Minibinder variants against a Pseudoalteromonas LprI domain protein

Target, a lysozyme inhibitor LprI N-terminal domain-containing protein from Pseudoalteromonas (possibly one domain of it): MLLSINALAQNDEKPCSKGKVLLQLQCLDQAIIDHKRTRQTWLTKLEKEVEIKQNNTGNTQLFLSFQRSKNSFDSYISDNCQWRYLNELPNSQQAALKYKRCELAVIDQQITILKGGY

Starting minibinder, 66 residues: DEDDEAKLKLMAGSPIFNKRFGNRPGVDVWEAFKKFLKLAVTEEGKEKILKMSDEEIIKEFEKYLN

Predicted structure:
Amino acid sequence: MLLSINALAQNDEKPCSKGKVLLQLQCLDQAIIDHKRTRQTWLTKLEKEVEIKQNNTGNTQLFLSFQRSKNSFDSYISDNCQWRYLNELPNSQQAALKYKRCELAVIDQQITILKGGY
Amino acid sequence: DEDDEAKLKLMAGSPIFNKRFGNRPGVDVWEAFKKFLKLAVTEEGKEKILKMSDEEIIKEFEKYLN
Repeated sequence: MLLSINALAQNDEKPCSKGKVLLQLQCLDQAIIDHKRTRQTWLTKLEKEVEIKQNNTGNTQLFLSFQRSKNSFDSYISDNCQWRYLNELPNSQQAALKYKRCELAVIDQQITILKGGY
Repeated sequence: DEDDEAKLKLMAGSPIFNKRFGNRPGVDVWEAFKKFLKLAVTEEGKEKILKMSDEEIIKEFEKYLN
């Protein structure tokens, strides 16, 4: 029998929400790896542009500021998602799900910013 | 599945590794964790992991960072 149209179209939006917890964690880890690769691609592109502009203008702080921004974002992911993990303990499986979904979401937001929204 | 219980235990604790070790210069926590997961491949390794406390897991993982 054909089911009604997907009345839950808004509910199938969480990535990696199907299956047992181990499968969800594995799926989230792969998605995070893929997002990190995309972020690295955009970082590499911007780094080249920043380096060229620094060479053309002589502004020696430009490249350093870019590198500090990159490093600060890495620290932000760890800190921001850690409290979400701790908030779920002692349920370590739910805690891990929350952390990894947080990490994925934050990297996705950074990719949007890197694509030139600013 | 019960065959994956040790792997699940390691993966459920893995976010602690990011917090404890992810800010250290020169540390790639994910690469270390991939090596650490190899402990869940053998039956001896799985049995060991299932007996470990959370604190013991963190201490064992730290060995893979250096």

The target site was mostly helical. The binder's first helix lay across a hydrophobic patch formed by the target's Val21, Leu22 and Leu25, and continued over its Tyr85, Ala96 and Tyr99. Charged target residues, including Lys20, Asp29 and Lys100, bordered these surfaces. All structures were predicted, and all changes in binding were computed from them rather than measured. Every substitution was in the binder.

Design 1. With Met11Tyr, predicted affinity rose sharply over the start. Methionine had rested against the target's Leu22, Leu25 and Gln26, and tyrosine kept these contacts while also reaching Asp29. A broad ring with a polar tip probably suited this hydrophobic patch and its charged edge. This design became the current lead.

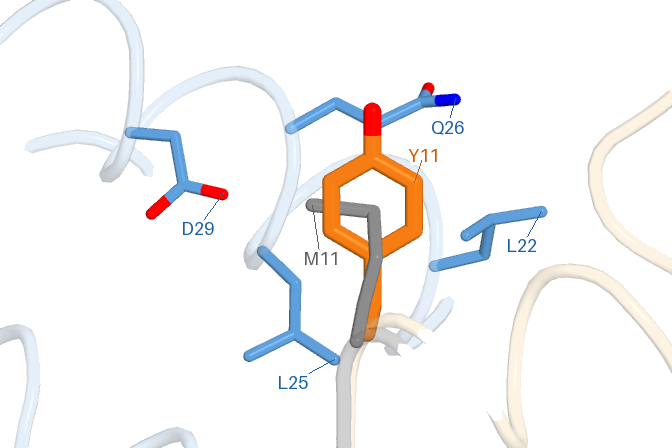
Met11Tyr, with the old side chain in gray, the new one in orange, and target residues Leu22, Leu25, Gln26 and Asp29 in blue. Throughout, dashed lines are the polar contacts of just the one model drawn; a bond that most other predictions lack is treated as absent in the text.

Design 2. Asp3Gln left predicted affinity essentially unchanged. In the binder's N-terminal loop, aspartate had formed a salt bridge with the target's Lys20. Glutamine instead lay against that lysine and hydrogen-bonded to the backbone of the target's Val21 and Leu22, while binder Asp1 gained a backbone hydrogen bond with Lys20. The gains may have offset the lost charge pair, and the lead stood.

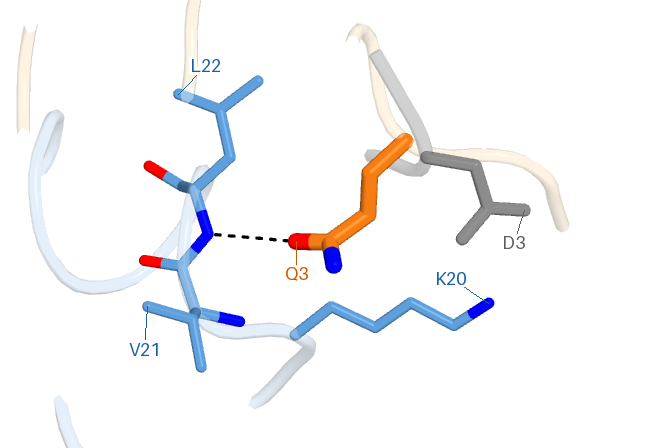
Asp3Gln beside target residues Lys20, Val21 and Leu22.

Design 3. Ala12Asn was predicted to bind far more weakly than the current lead. Alanine, in the first helix, had sat against the target's Ser92 and Gln93 and made a backbone hydrogen bond to Tyr85. The variant could not be placed reliably on the target, perhaps because asparagine needed more room than the site offered.

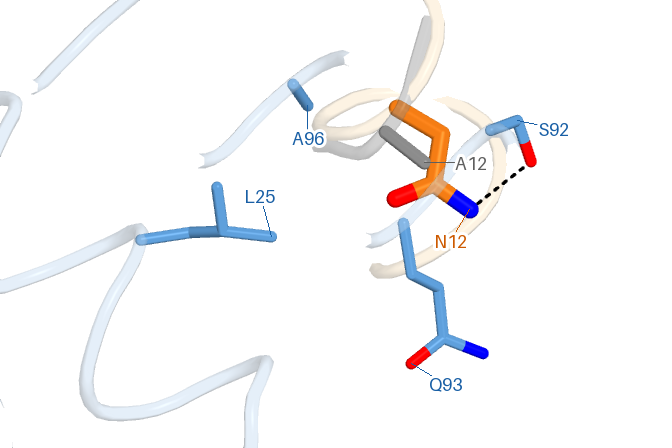
Ala12Asn with the target's Leu25, Ser92, Gln93 and Ala96.

Design 4. Ala12His was expected to hurt binding severely. No dependable binding geometry emerged, so the fate of alanine's contacts was unknown. An imidazole ring would plausibly crowd the spot where the helix approached the target's Ser92 and Gln93.

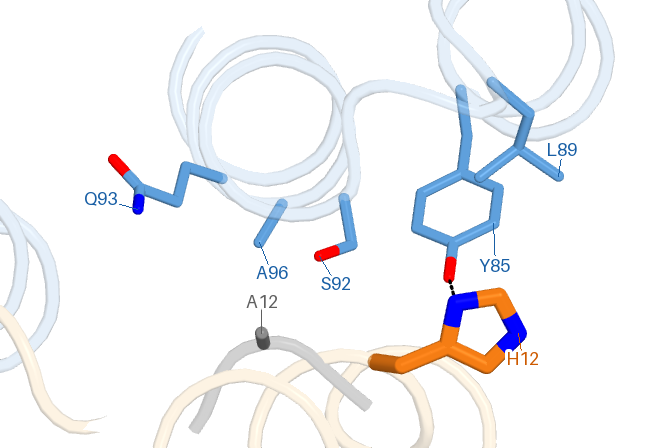
Ala12His among target residues Tyr85, Leu89, Ser92, Gln93 and Ala96.

Design 5. Pro15Tyr made predicted affinity fall steeply. Proline's compact ring, in the first helix, had nestled among the target's Tyr85, Ala96 and Tyr99. The variant's placement was uncertain, but a likely explanation was that tyrosine could not fit a space already flanked by aromatic rings.

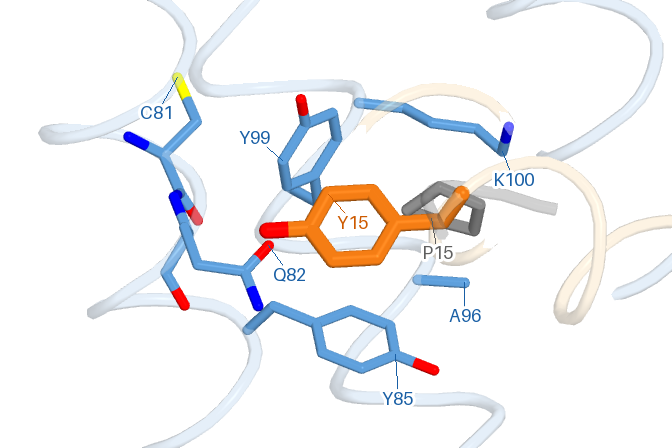
Pro15Tyr laid onto the earlier design's pose, near the target's Tyr85, Ala96 and Tyr99.

Design 6. Ala12Ser was predicted to bind more tightly. Serine kept the backbone hydrogen bond to the target's Tyr85 and the contact with Ser92, but lost the one with Gln93. These contacts did not explain the gain, although serine was presumably small enough to fit where asparagine and histidine were not. It joined Tyr11 in the current lead.

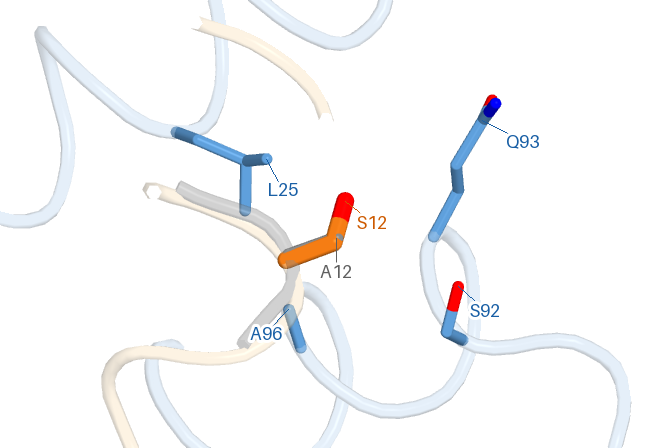
Ala12Ser with target residues Leu25, Ser92, Gln93 and Ala96.

Design 7. Predicted affinity fell sharply with Lys7Glu. This first-helix position still touched the target's Leu22 and gained a hydrogen bond to Gln26. However, binder Glu2 lost its contact with the target's Lys20, and binder Asp3 lost its salt bridge to it. Another negative charge near the acidic N-terminus may have displaced that loop, outweighing the new bond.

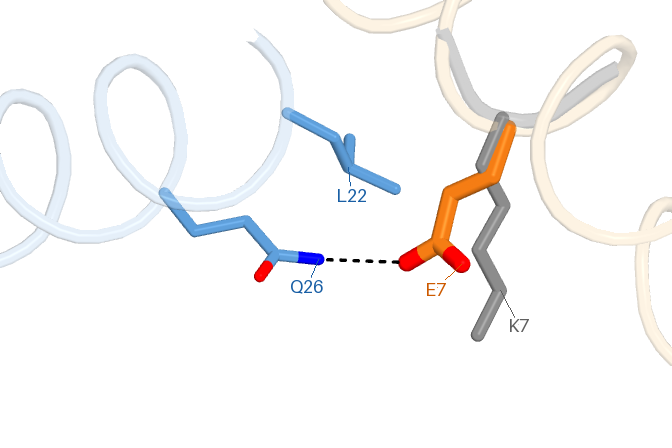
Lys7Glu next to the target's Leu22 and Gln26.

Design 8. Asp3Trp was predicted to bind much more weakly. It removed the carboxylate that paired with the target's Lys20, and the resulting complex was too uncertain to interpret. Since glutamine had been tolerated, tryptophan's hydrophobic bulk was a likelier cause than the loss of charge.

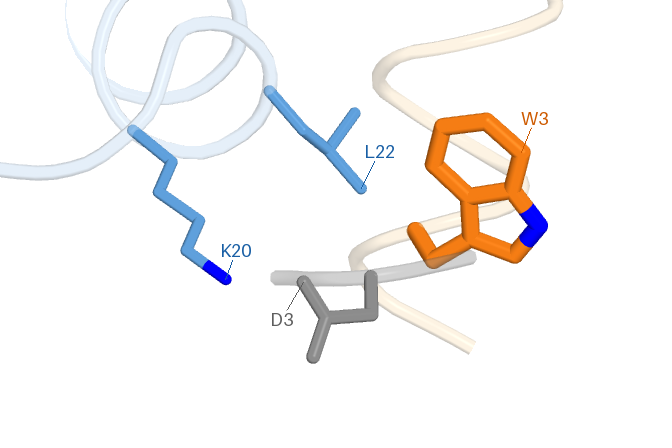
Asp3Trp superimposed on the earlier design's pose, with target residues Lys20 and Leu22.

Design 9. Leu8Ala brought a large fall in predicted affinity. Leucine had extended from the first helix to the target's Val21, Leu22 and Gln93. The variant had no trustworthy placement, possibly because a methyl group covered too little of the hydrophobic patch to anchor this end of the helix.

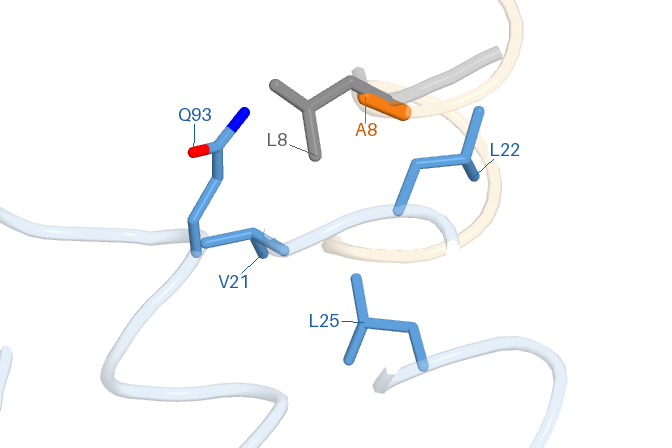
Leu8Ala facing the target's Val21, Leu22, Leu25 and Gln93.

Design 10. Lys19Phe was expected to help binding. Lysine, late in the first helix, had formed a salt bridge with the target's Asp79 and touched Gln82. Phenylalanine gave up the bridge, kept Gln82 and added Tyr85, while binder Ser12 regained contact with the target's Gln93. Aromatic packing may have been worth more than a charge pair competing with water. The current lead now carried Met11Tyr/Ala12Ser/Lys19Phe.

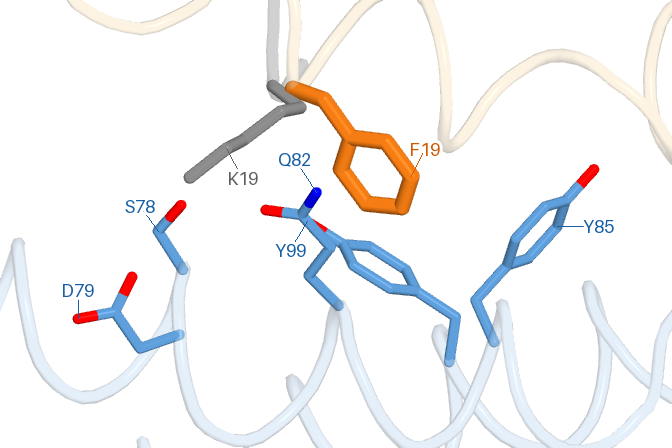
Lys19Phe with target residues Ser78, Asp79, Gln82, Tyr85 and Tyr99.

Design 11. With Leu8Val, predicted affinity fell. Valine reached the same target residues as leucine, but binder Glu2 lost touch with the target's Lys20, as did binder Ser12 with the target's Gln93. The shorter, beta-branched side chain, less suited to a helix, may have altered how the binder sat.

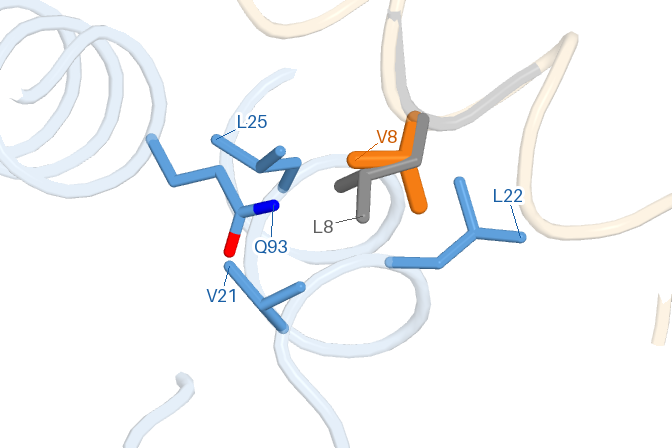
Leu8Val beside the target's Val21, Leu22, Leu25 and Gln93.

Design 12. Ser14Asp was expected to hurt binding. Serine, in the first helix, had hydrogen-bonded to the target's Lys100. Aspartate turned this into a salt bridge but also came close to the target's Asp29. Repulsion between the carboxylates probably cost more than the bridge returned.

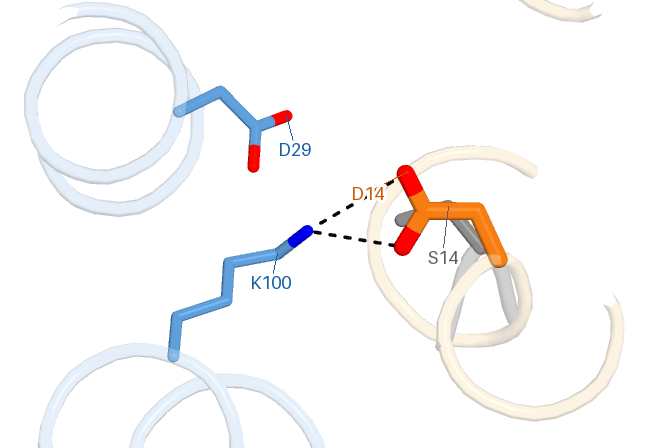
Ser14Asp with target residues Asp29 and Lys100.

Design 13. Asp3Asn was predicted to bind about as tightly as the current lead, which was retained. A hydrogen bond replaced the salt bridge to the target's Lys20. As with glutamine, a neutral polar side chain appeared sufficient here.

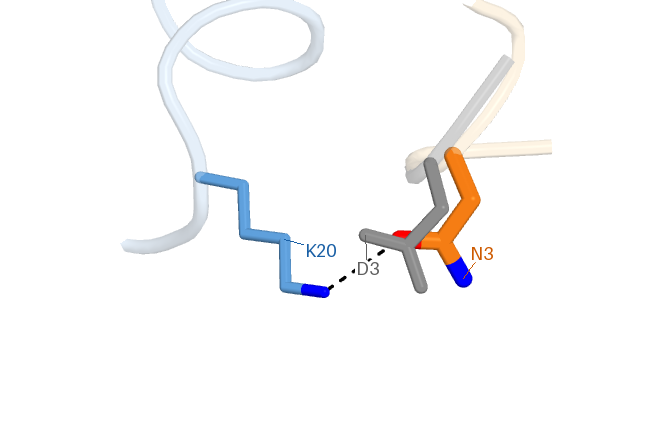
Asp3Asn near the target's Lys20.

Design 14. Leu8Ala, this time in the lead containing Phe19, was predicted to bind more weakly. Alanine lost the target's Val21 and only grazed Leu22 and Gln93. The penalty was milder than in design 9, perhaps because Phe19 helped hold the other end of the helix in place.

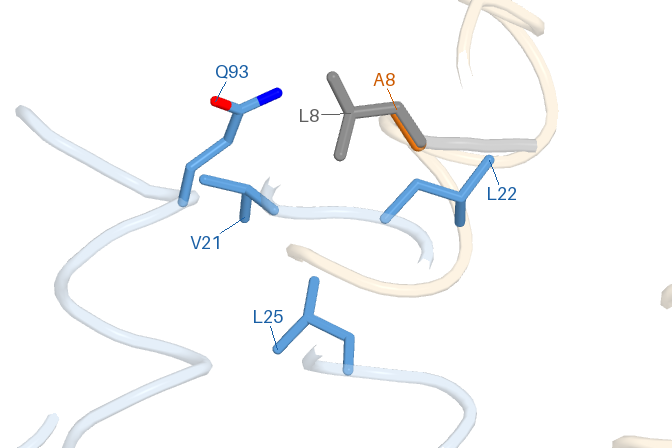
Leu8Ala with target residues Val21, Leu22, Leu25 and Gln93.

Design 15. Phe19Leu caused a steep fall in predicted affinity. Leucine still met the target's Gln82 but no longer reached Tyr85. This suggested that the ring's reach and flat shape mattered beyond hydrophobicity alone.

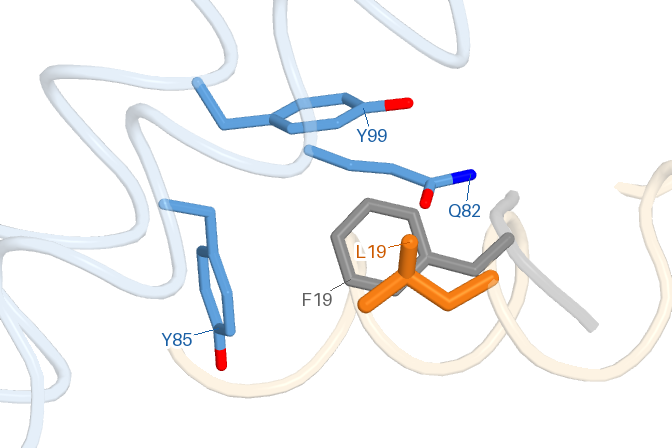
Phe19Leu alongside the target's Gln82, Tyr85 and Tyr99.

Design 16. Leu8Phe was expected to hurt binding greatly. The ring kept leucine's partners and added the target's Leu25. Elsewhere, binder Glu2 and Asp3 both lost the target's Lys20, and binder Ser12 lost the target's Gln93. The extra bulk may have pushed neighboring parts of the binder away.

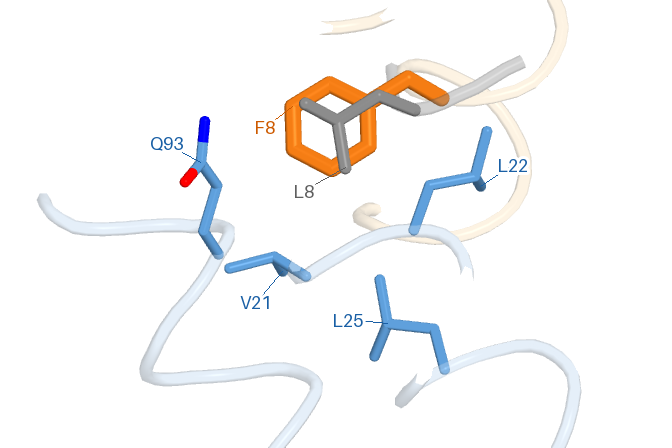
Leu8Phe among target residues Val21, Leu22, Leu25 and Gln93.

Design 17. Phe19Gln was predicted to bind more weakly. Glutamine hydrogen-bonded to the target's Ser78, Gln82 and Tyr99 but gave up the contact with Tyr85. Those bonds may have partly compensated for the missing ring, which would explain why glutamine cost less than leucine.

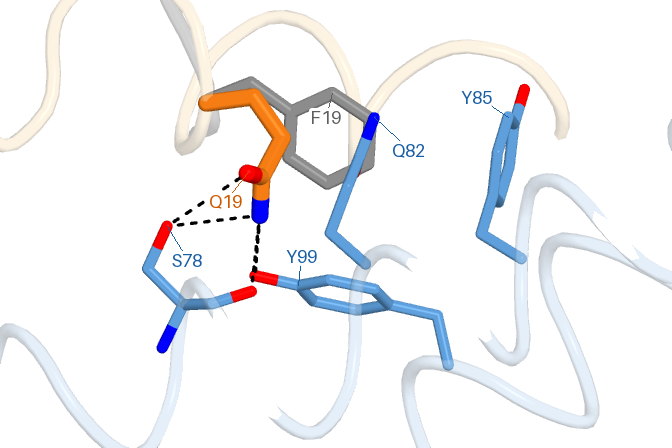
Phe19Gln with the target's Ser78, Gln82, Tyr85 and Tyr99.

The best overall was design 10, Met11Tyr/Ala12Ser/Lys19Phe. It had a confidently modelled interface and was predicted to bind far more tightly than the start.

Final sequence: DEDDEAKLKLYSGSPIFNFRFGNRPGVDVWEAFKKFLKLAVTEEGKEKILKMSDEEIIKEFEKYLN

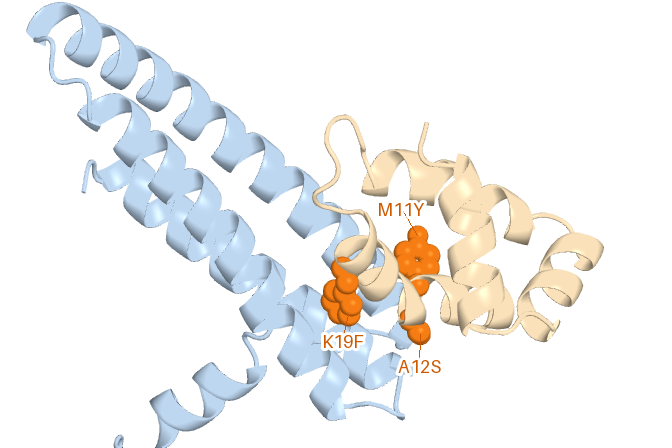
The final complex, with the target in pale blue, the binder in pale orange, and side chains that differ from the start as orange spheres.

Against this target, the predictions favored a helix spanning the patch around Leu22 and the surface around Tyr85. On the first, binder position 8 did best with leucine, ahead of both smaller and larger residues, and position 11 preferred tyrosine to methionine. On the second, position 19 favored phenylalanine, the only residue tried there that contacted Tyr85. Between them, compact side chains were preferred: serine at 12, neutral serine at 14 and proline at 15. Binder Ile16, Asn18 and Trp30 also touched the target but were not varied.

At the edge, binder position 3 accepted aspartate, asparagine or glutamine beside the target's Lys20. The predictions disfavored bulky residues at binder positions 3, 12 and 15, and acidic ones at 7 and 14. Added contacts did not raise predicted affinity when they came with a nearby like charge, the loss of the loop's hold on Lys20, or lost packing against Tyr85.